Researcher: Which surface does this nanobody cover? The target is the IIA component of the cellobiose-specific PTS system from Malacoplasma iowae.

Target: MSFTYEKLAEVAFQIITFTGEAKSFAMLAIYAAKDKKFEEAKENIKKANENINKASEQHFDLIQKEASGETINVPLILMHAEDQLLSTQTLILMAEEMIDLHKKLAEK

Starting nanobody: EVQLVESGGGLVQAGGSLRLSCAASGSISSILFEGWYRQAPGKQRVVVASISGDGSTFYSNSVKGRFTISRDNAKNTVYLQMNSLKPEDTAVYYCWLQDSLGFDYWGQGTQVTVSS

A model of the two together, with the target as the first chain:
């Protein structure tokens, strides 16, 4: 059981697209909050987190295989996928703070 | 805002060919990836093929040698030529574009059905 470049690239593309979806939902949440649609904003944060969880599941399988003794040569596309995952988690955190800010503004 | 419109799906017998098209419209400042994903019933959407901004291509092992991705920059259109189709290729095929900030854009999907 060894990982080919093609298999690792497939995993990377899965992570990349899940993080892209999460990024989009995070921005939609901010836009909804700007329009005072706070339930819509909350639902979009939920969808963003669901996509991040799916991206993280792809990565976790690779970690378990490495822990079981398989050698994994990390291609650059997988490094890019990990950078996108981390940056998107940060974006979701900021989106939640922006929703909270807009809620406070609407109470004034 | 970017819109992607797929065409070319349909029903075909095993061994046959189809060509999918994806026309992009709207303001696209910079493209990191374009490509095709597919989703079979009850399965996750998985990569089929991609082409990067510099023209480098990627194919999943399940389609390598049978499918070819290409881009016509004059038409802002990406193609997937699918040859030697198998029943296992039956899925909804989605056009995908990712901009340089990592945002995804998806087409609405086109059904490809390969009968044995």

Modeller: It covers a helical face, running from the target's E6 and E10 past F13, I16 and T17 to E21, K23 and M27, with I77 and H80 alongside. Numbering is sequential along each chain, not by an antibody scheme. All structures and binding effects here come from scoring modelled interfaces, not from measurement.

Researcher: The first step is F to K at binder position 58, in CDR2, where the ring rests against the target's E6, A9, E10 and F13.

Modeller: That is predicted to be strongly deleterious, and no reliable binding arrangement emerges. Lysine might seem suited to the glutamates, but it probably cannot replace the ring's broad packing surface.

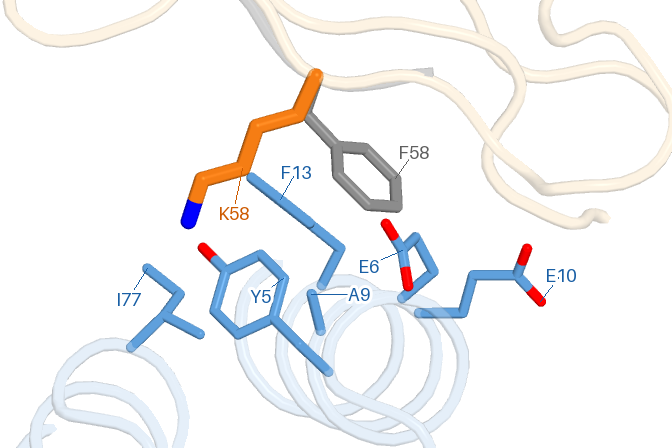
F58K laid onto the earlier pose near the target's E6, A9, E10 and F13, with the old side chain gray, the new one orange and target residues blue. Throughout, dashed lines are the polar contacts of just the one model drawn; the description keeps to bonds found in a majority of the models.

Researcher: Back on the starting design, what about F to D at 103 with D to Y at 104, in CDR3? F103 lies against the target's K23, S24 and M27, while D104 touches G20 near E21.

Modeller: The pair scores far below the start, leaving the pose uncertain. Putting a charge in place of a packed ring may be costly, but the two effects cannot be separated.

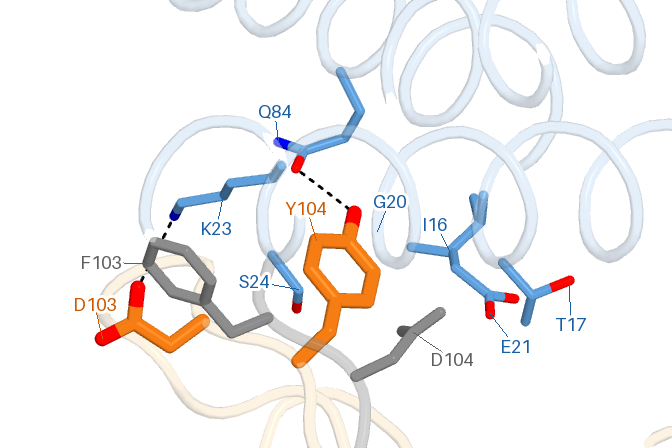
F103D and D104Y near the target's G20, E21, K23 and S24.

Researcher: And G to N at 102? This CDR3 glycine only grazes the target's G20, K23 and Q84.

Modeller: It is computed to be highly unfavorable, without a dependable pose. The loop may need glycine's small size or its unusual backbone freedom.

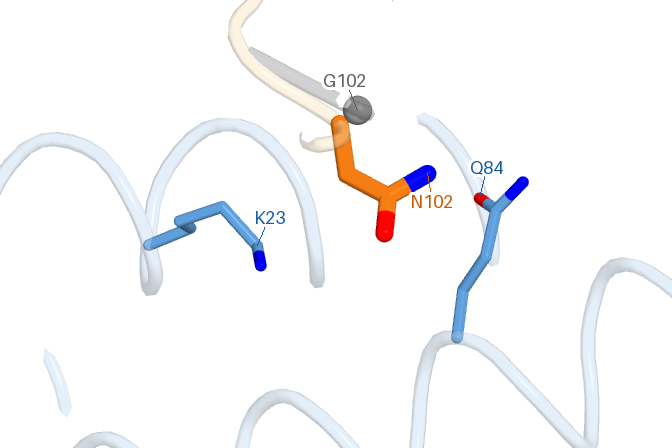
G102N beside the target's K23 and Q84.

Researcher: Next is W to N at 96 with F to Q at 103. W96, in CDR3, covers the target's F13, I16 and T17, and F103 covers K23, S24 and M27.

Modeller: Together they are predicted to impair binding severely, and the nanobody cannot be placed with confidence. Two aromatics become smaller amides, probably sacrificing nonpolar contact, though either could account for the drop.

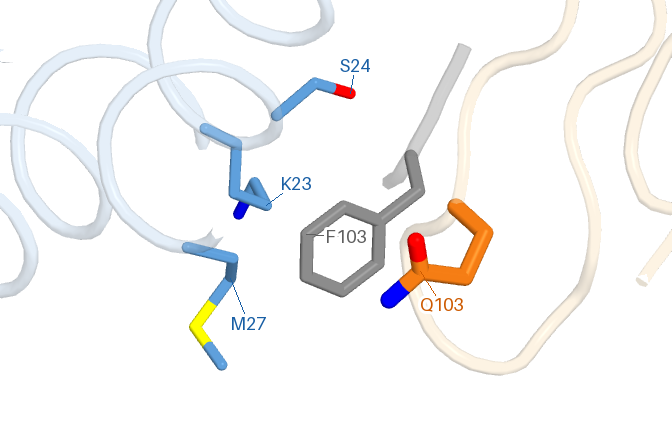
F103Q laid onto the earlier pose near the target's K23, S24 and M27.

Researcher: What about D to N at 104 alone? The aspartate touches the target's G20, with its negative charge close to E21.

Modeller: This scores above the start and becomes the best design so far. N104 keeps the G20 contact and hydrogen bonds to E21 and the backbone of T17. An amide of similar size likely replaces repulsion with a hydrogen-bond donor.

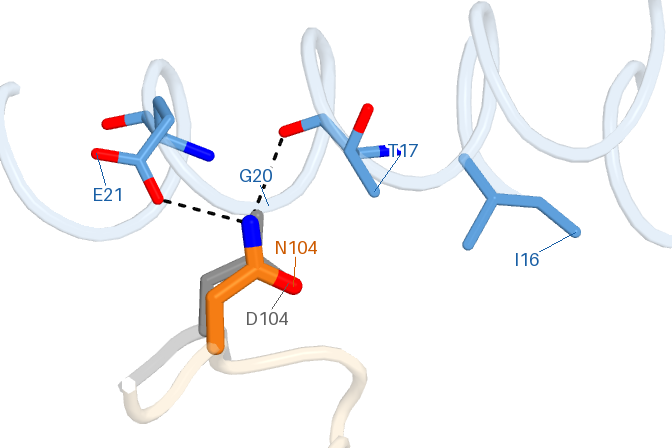
D104N among the target's I16, T17, G20 and E21.

Researcher: From there, N to E at 104 replaces the residue bonded to the target's T17 and E21. How does it fare?

Modeller: It is predicted to be strongly deleterious, so N104 stays. E104 touches I16 and G20 but makes neither hydrogen bond. The binder's Q98 gains a bond to H80, but its W106 loses one to E21 and F103 leaves S24. Restoring negative charge near E21, on a longer side chain, probably unsettles the area.

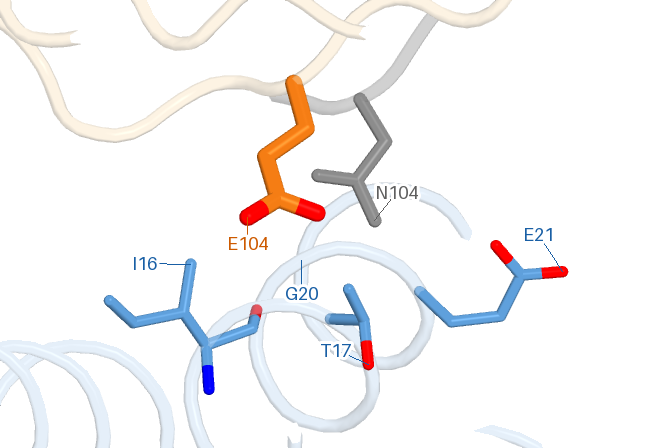
N104E among the target's I16, T17, G20 and E21.

Researcher: Then comes G to S at 102 with F to W at 103. The glycine skims the target's G20, K23 and Q84, and the ring meets K23, S24 and M27.

Modeller: The combination scores below the best design so far. S102 hydrogen bonds to Q84 and W103 keeps the same partners, so the contacts do not explain the decline.

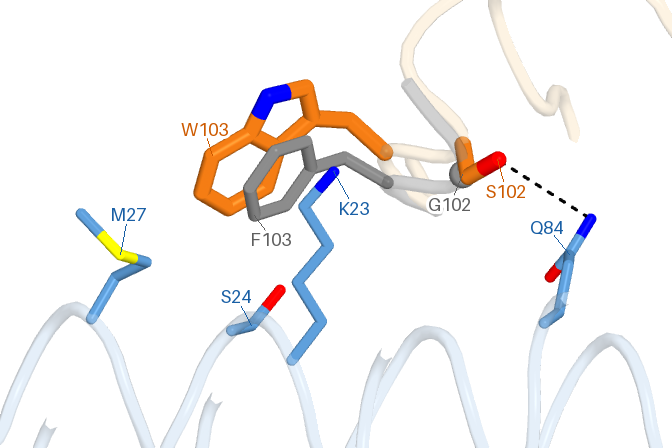
G102S and F103W near the target's K23, S24, M27 and Q84.

Researcher: What does S to T at 50 do? This CDR2 serine sits against the target's F13.

Modeller: It is predicted to improve binding and is carried forward with N104. T50 still meets F13, while the binder's S60 loses contact with E10. The added methyl group may fit the ring more snugly, although no new partner appears.

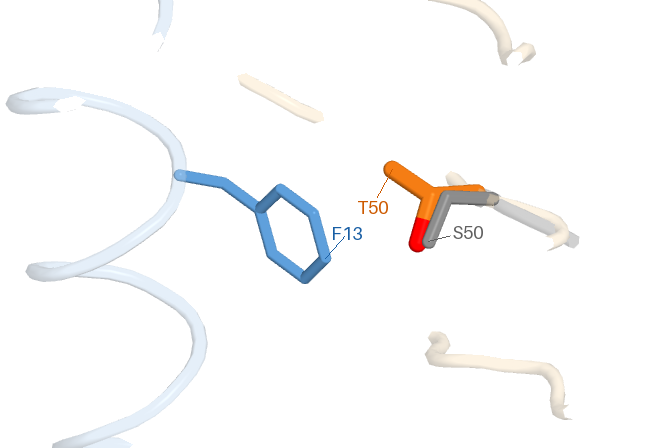
S50T beside the target's F13.

Researcher: Now take Q to Y at 98 with N to A at 104. Q98, in CDR3, hydrogen bonds to the backbone of the target's I16, and N104 bonds to T17 and E21.

Modeller: That is computed to be unfavorable and is not kept. Y98 contacts I16 and H80 and bonds to H80, while A104 retains only G20. Elsewhere, the binder's Y37 gains a bond to T17, F33 leaves H80 and W96 leaves T17. Losing the asparagine's bonds may outweigh the gains, but neither mutation is isolated.

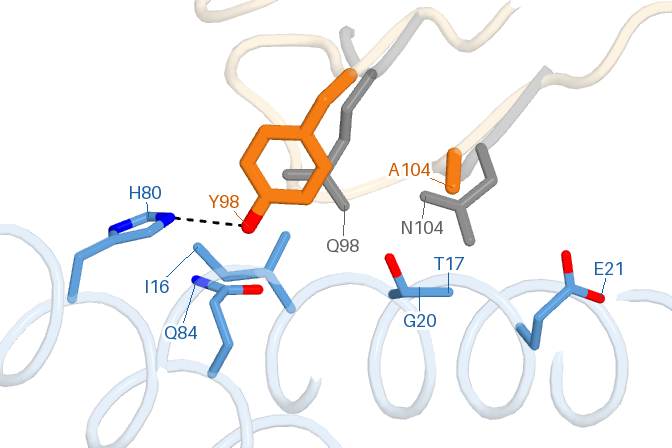
Q98Y and N104A near the target's I16, T17, E21 and H80.

Researcher: And L to N at 32 with Q to N at 98? L32, in CDR1, leans on the target's H80, and Q98 has its bond to the I16 backbone.

Modeller: The pair is predicted to be beneficial, and both join T50 and N104 in the best design so far. N32 only brushes H80, and N98 scarcely reaches I16. These lighter contacts do not account for the gain, and neither mutation can be credited alone.

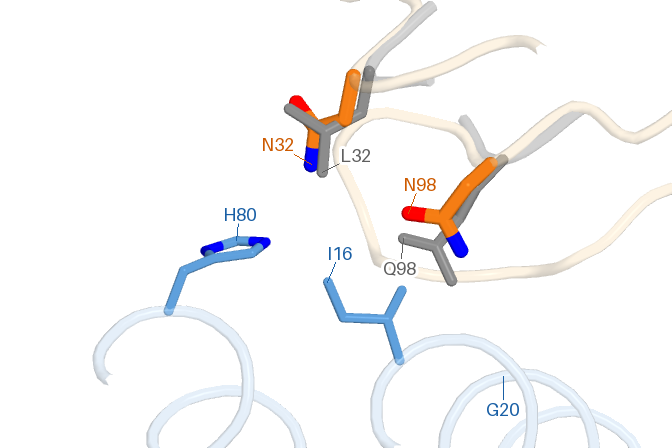
L32N and Q98N near the target's I16, G20 and H80.

Researcher: What about L to W at 101, in CDR3, whose backbone hydrogen bonds to the target's K23?

Modeller: It is predicted to be neutral, so leucine stays. W101 makes only glancing contact with K23 and Q84, without that bond. This side chain probably contributes little to the interface.

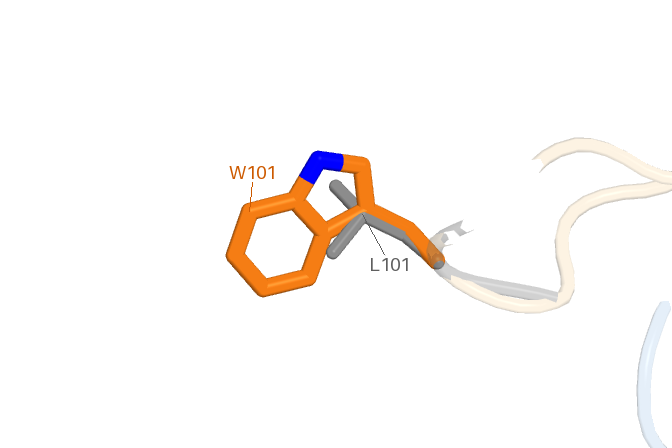
L101W, with no target residue close enough to be drawn.

Researcher: How about F to Y at 58, the ring over the target's E6, A9, E10 and F13?

Modeller: It scores about level, and phenylalanine is retained. Y58 meets E6, A9 and F13 and bonds to the E6 backbone, but no longer packs against E10. The binder's N61 gains contact with E6, while V47 loses a backbone bond to Q14. Given the lysine result, the ring seems to be what matters.

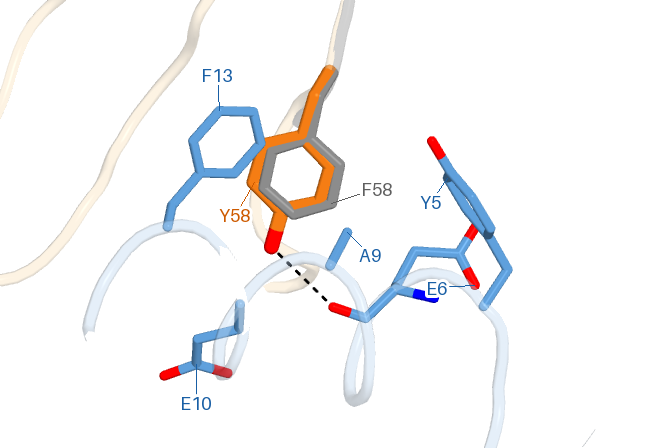
F58Y beside the target's E6, A9, E10 and F13.

Researcher: Next is F to R at 33, in CDR1. The phenylalanine contacts the target's F13, I77 and H80.

Modeller: Arginine is predicted to impair binding. It keeps F13 and I77 but not H80. Among other shifts, the binder's N32 bonds to H80, while R45 and V47 lose backbone bonds to Q14. This largely nonpolar patch probably suits a charge poorly.

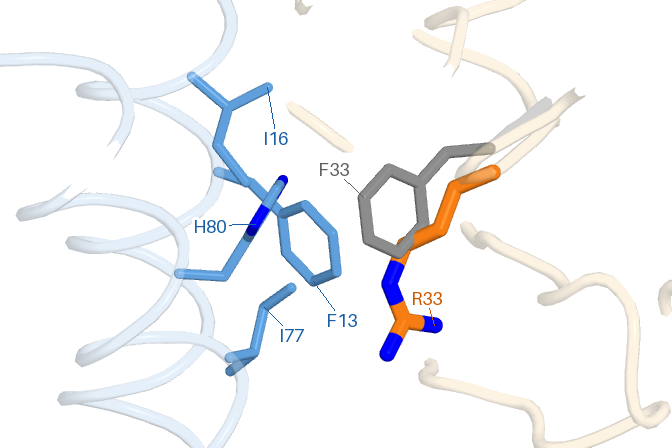
F33R among the target's F13, I16, I77 and H80.

Researcher: And F to E at 33, replacing that same ring against F13, I77 and H80?

Modeller: This also scores below the best design so far, so F33 remains. E33 reaches only F13 and I77. Again the binder's N32 bonds to H80 and V47 loses its bond to Q14. Both charges fare worse, suggesting a preference for an uncharged ring.

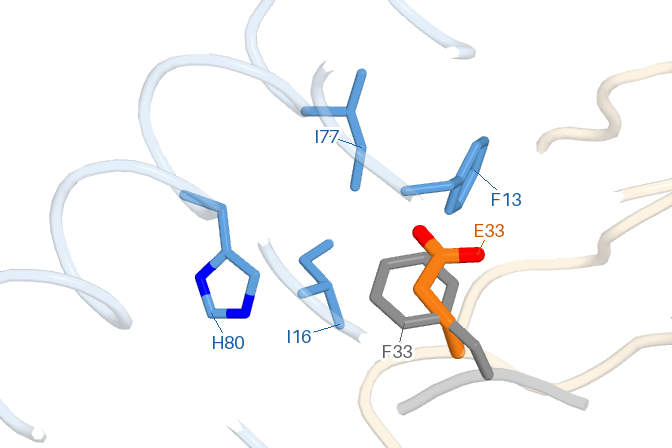
F33E among the target's F13, I16, I77 and H80.

Researcher: What about T to S at 50 with G to A at 102? T50 touches the target's F13, and G102 sits lightly by G20, K23 and Q84.

Modeller: They are computed to be unfavorable together. S50 still touches F13 and A102 presses against K23 and Q84, but the binder's R45 and V47 lose their backbone bonds to Q14. Undoing the earlier threonine gain likely contributes, leaving alanine's share unclear.

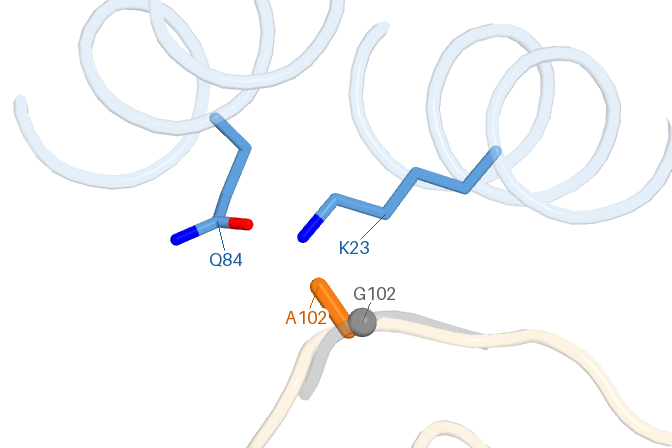
G102A beside the target's K23 and Q84.

Researcher: And G to R at 102 alone, from that same faint contact with G20, K23 and Q84?

Modeller: It scores far below the best design so far. R102 contacts H80 and Q84 and bonds to H80, while the binder's F33 loses H80. As with asparagine, a side chain here may crowd or distort the loop, whatever contacts it adds.

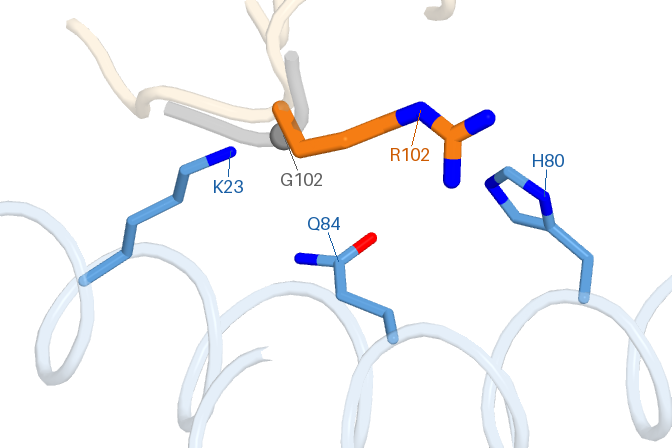
G102R near the target's K23, H80 and Q84.

Researcher: Which design is best overall?

Modeller: The one with L to N at 32, S to T at 50, Q to N at 98 and D to N at 104. It scores far above the start, with a confidently predicted interface.

Final nanobody: EVQLVESGGGLVQAGGSLRLSCAASGSISSINFEGWYRQAPGKQRVVVATISGDGSTFYSNSVKGRFTISRDNAKNTVYLQMNSLKPEDTAVYYCWLNDSLGFNYWGQGTQVTVSS

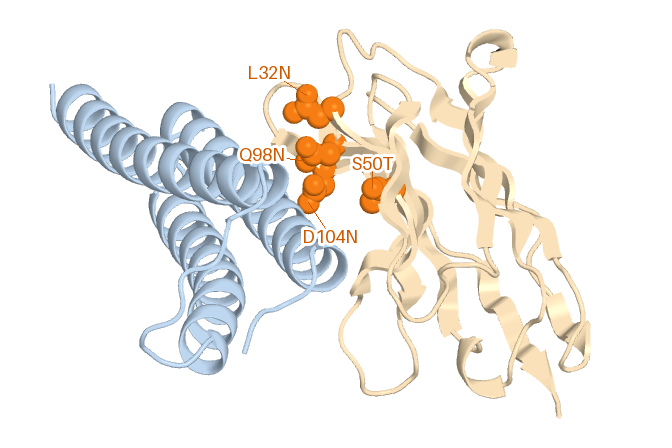
The whole final complex, with the target pale blue, the binder pale orange and side chains that differ from the start as orange spheres.

Researcher: So what does this target want from a binder?

Modeller: The predictions favor nonpolar packing around the target's F13, with phenylalanine at binder position 33, threonine at 50 and phenylalanine or tyrosine at 58. W96 and F103 extend the aromatic cover toward T17 and M27, though they change only in paired mutations. The unchanged framework adds Y37 and W106 against T17, and a salt bridge from K64 to E6.

Near the target's E21, they favor a neutral hydrogen-bond donor, asparagine, at 104. Glycine is preferred at 102, the asparagines at 32 and 98 are favored as a pair, and 101 tolerates a larger side chain. They argue against acids at 104, charges replacing the rings at 33 and 58, and added bulk at 102, even when it brings a new hydrogen bond.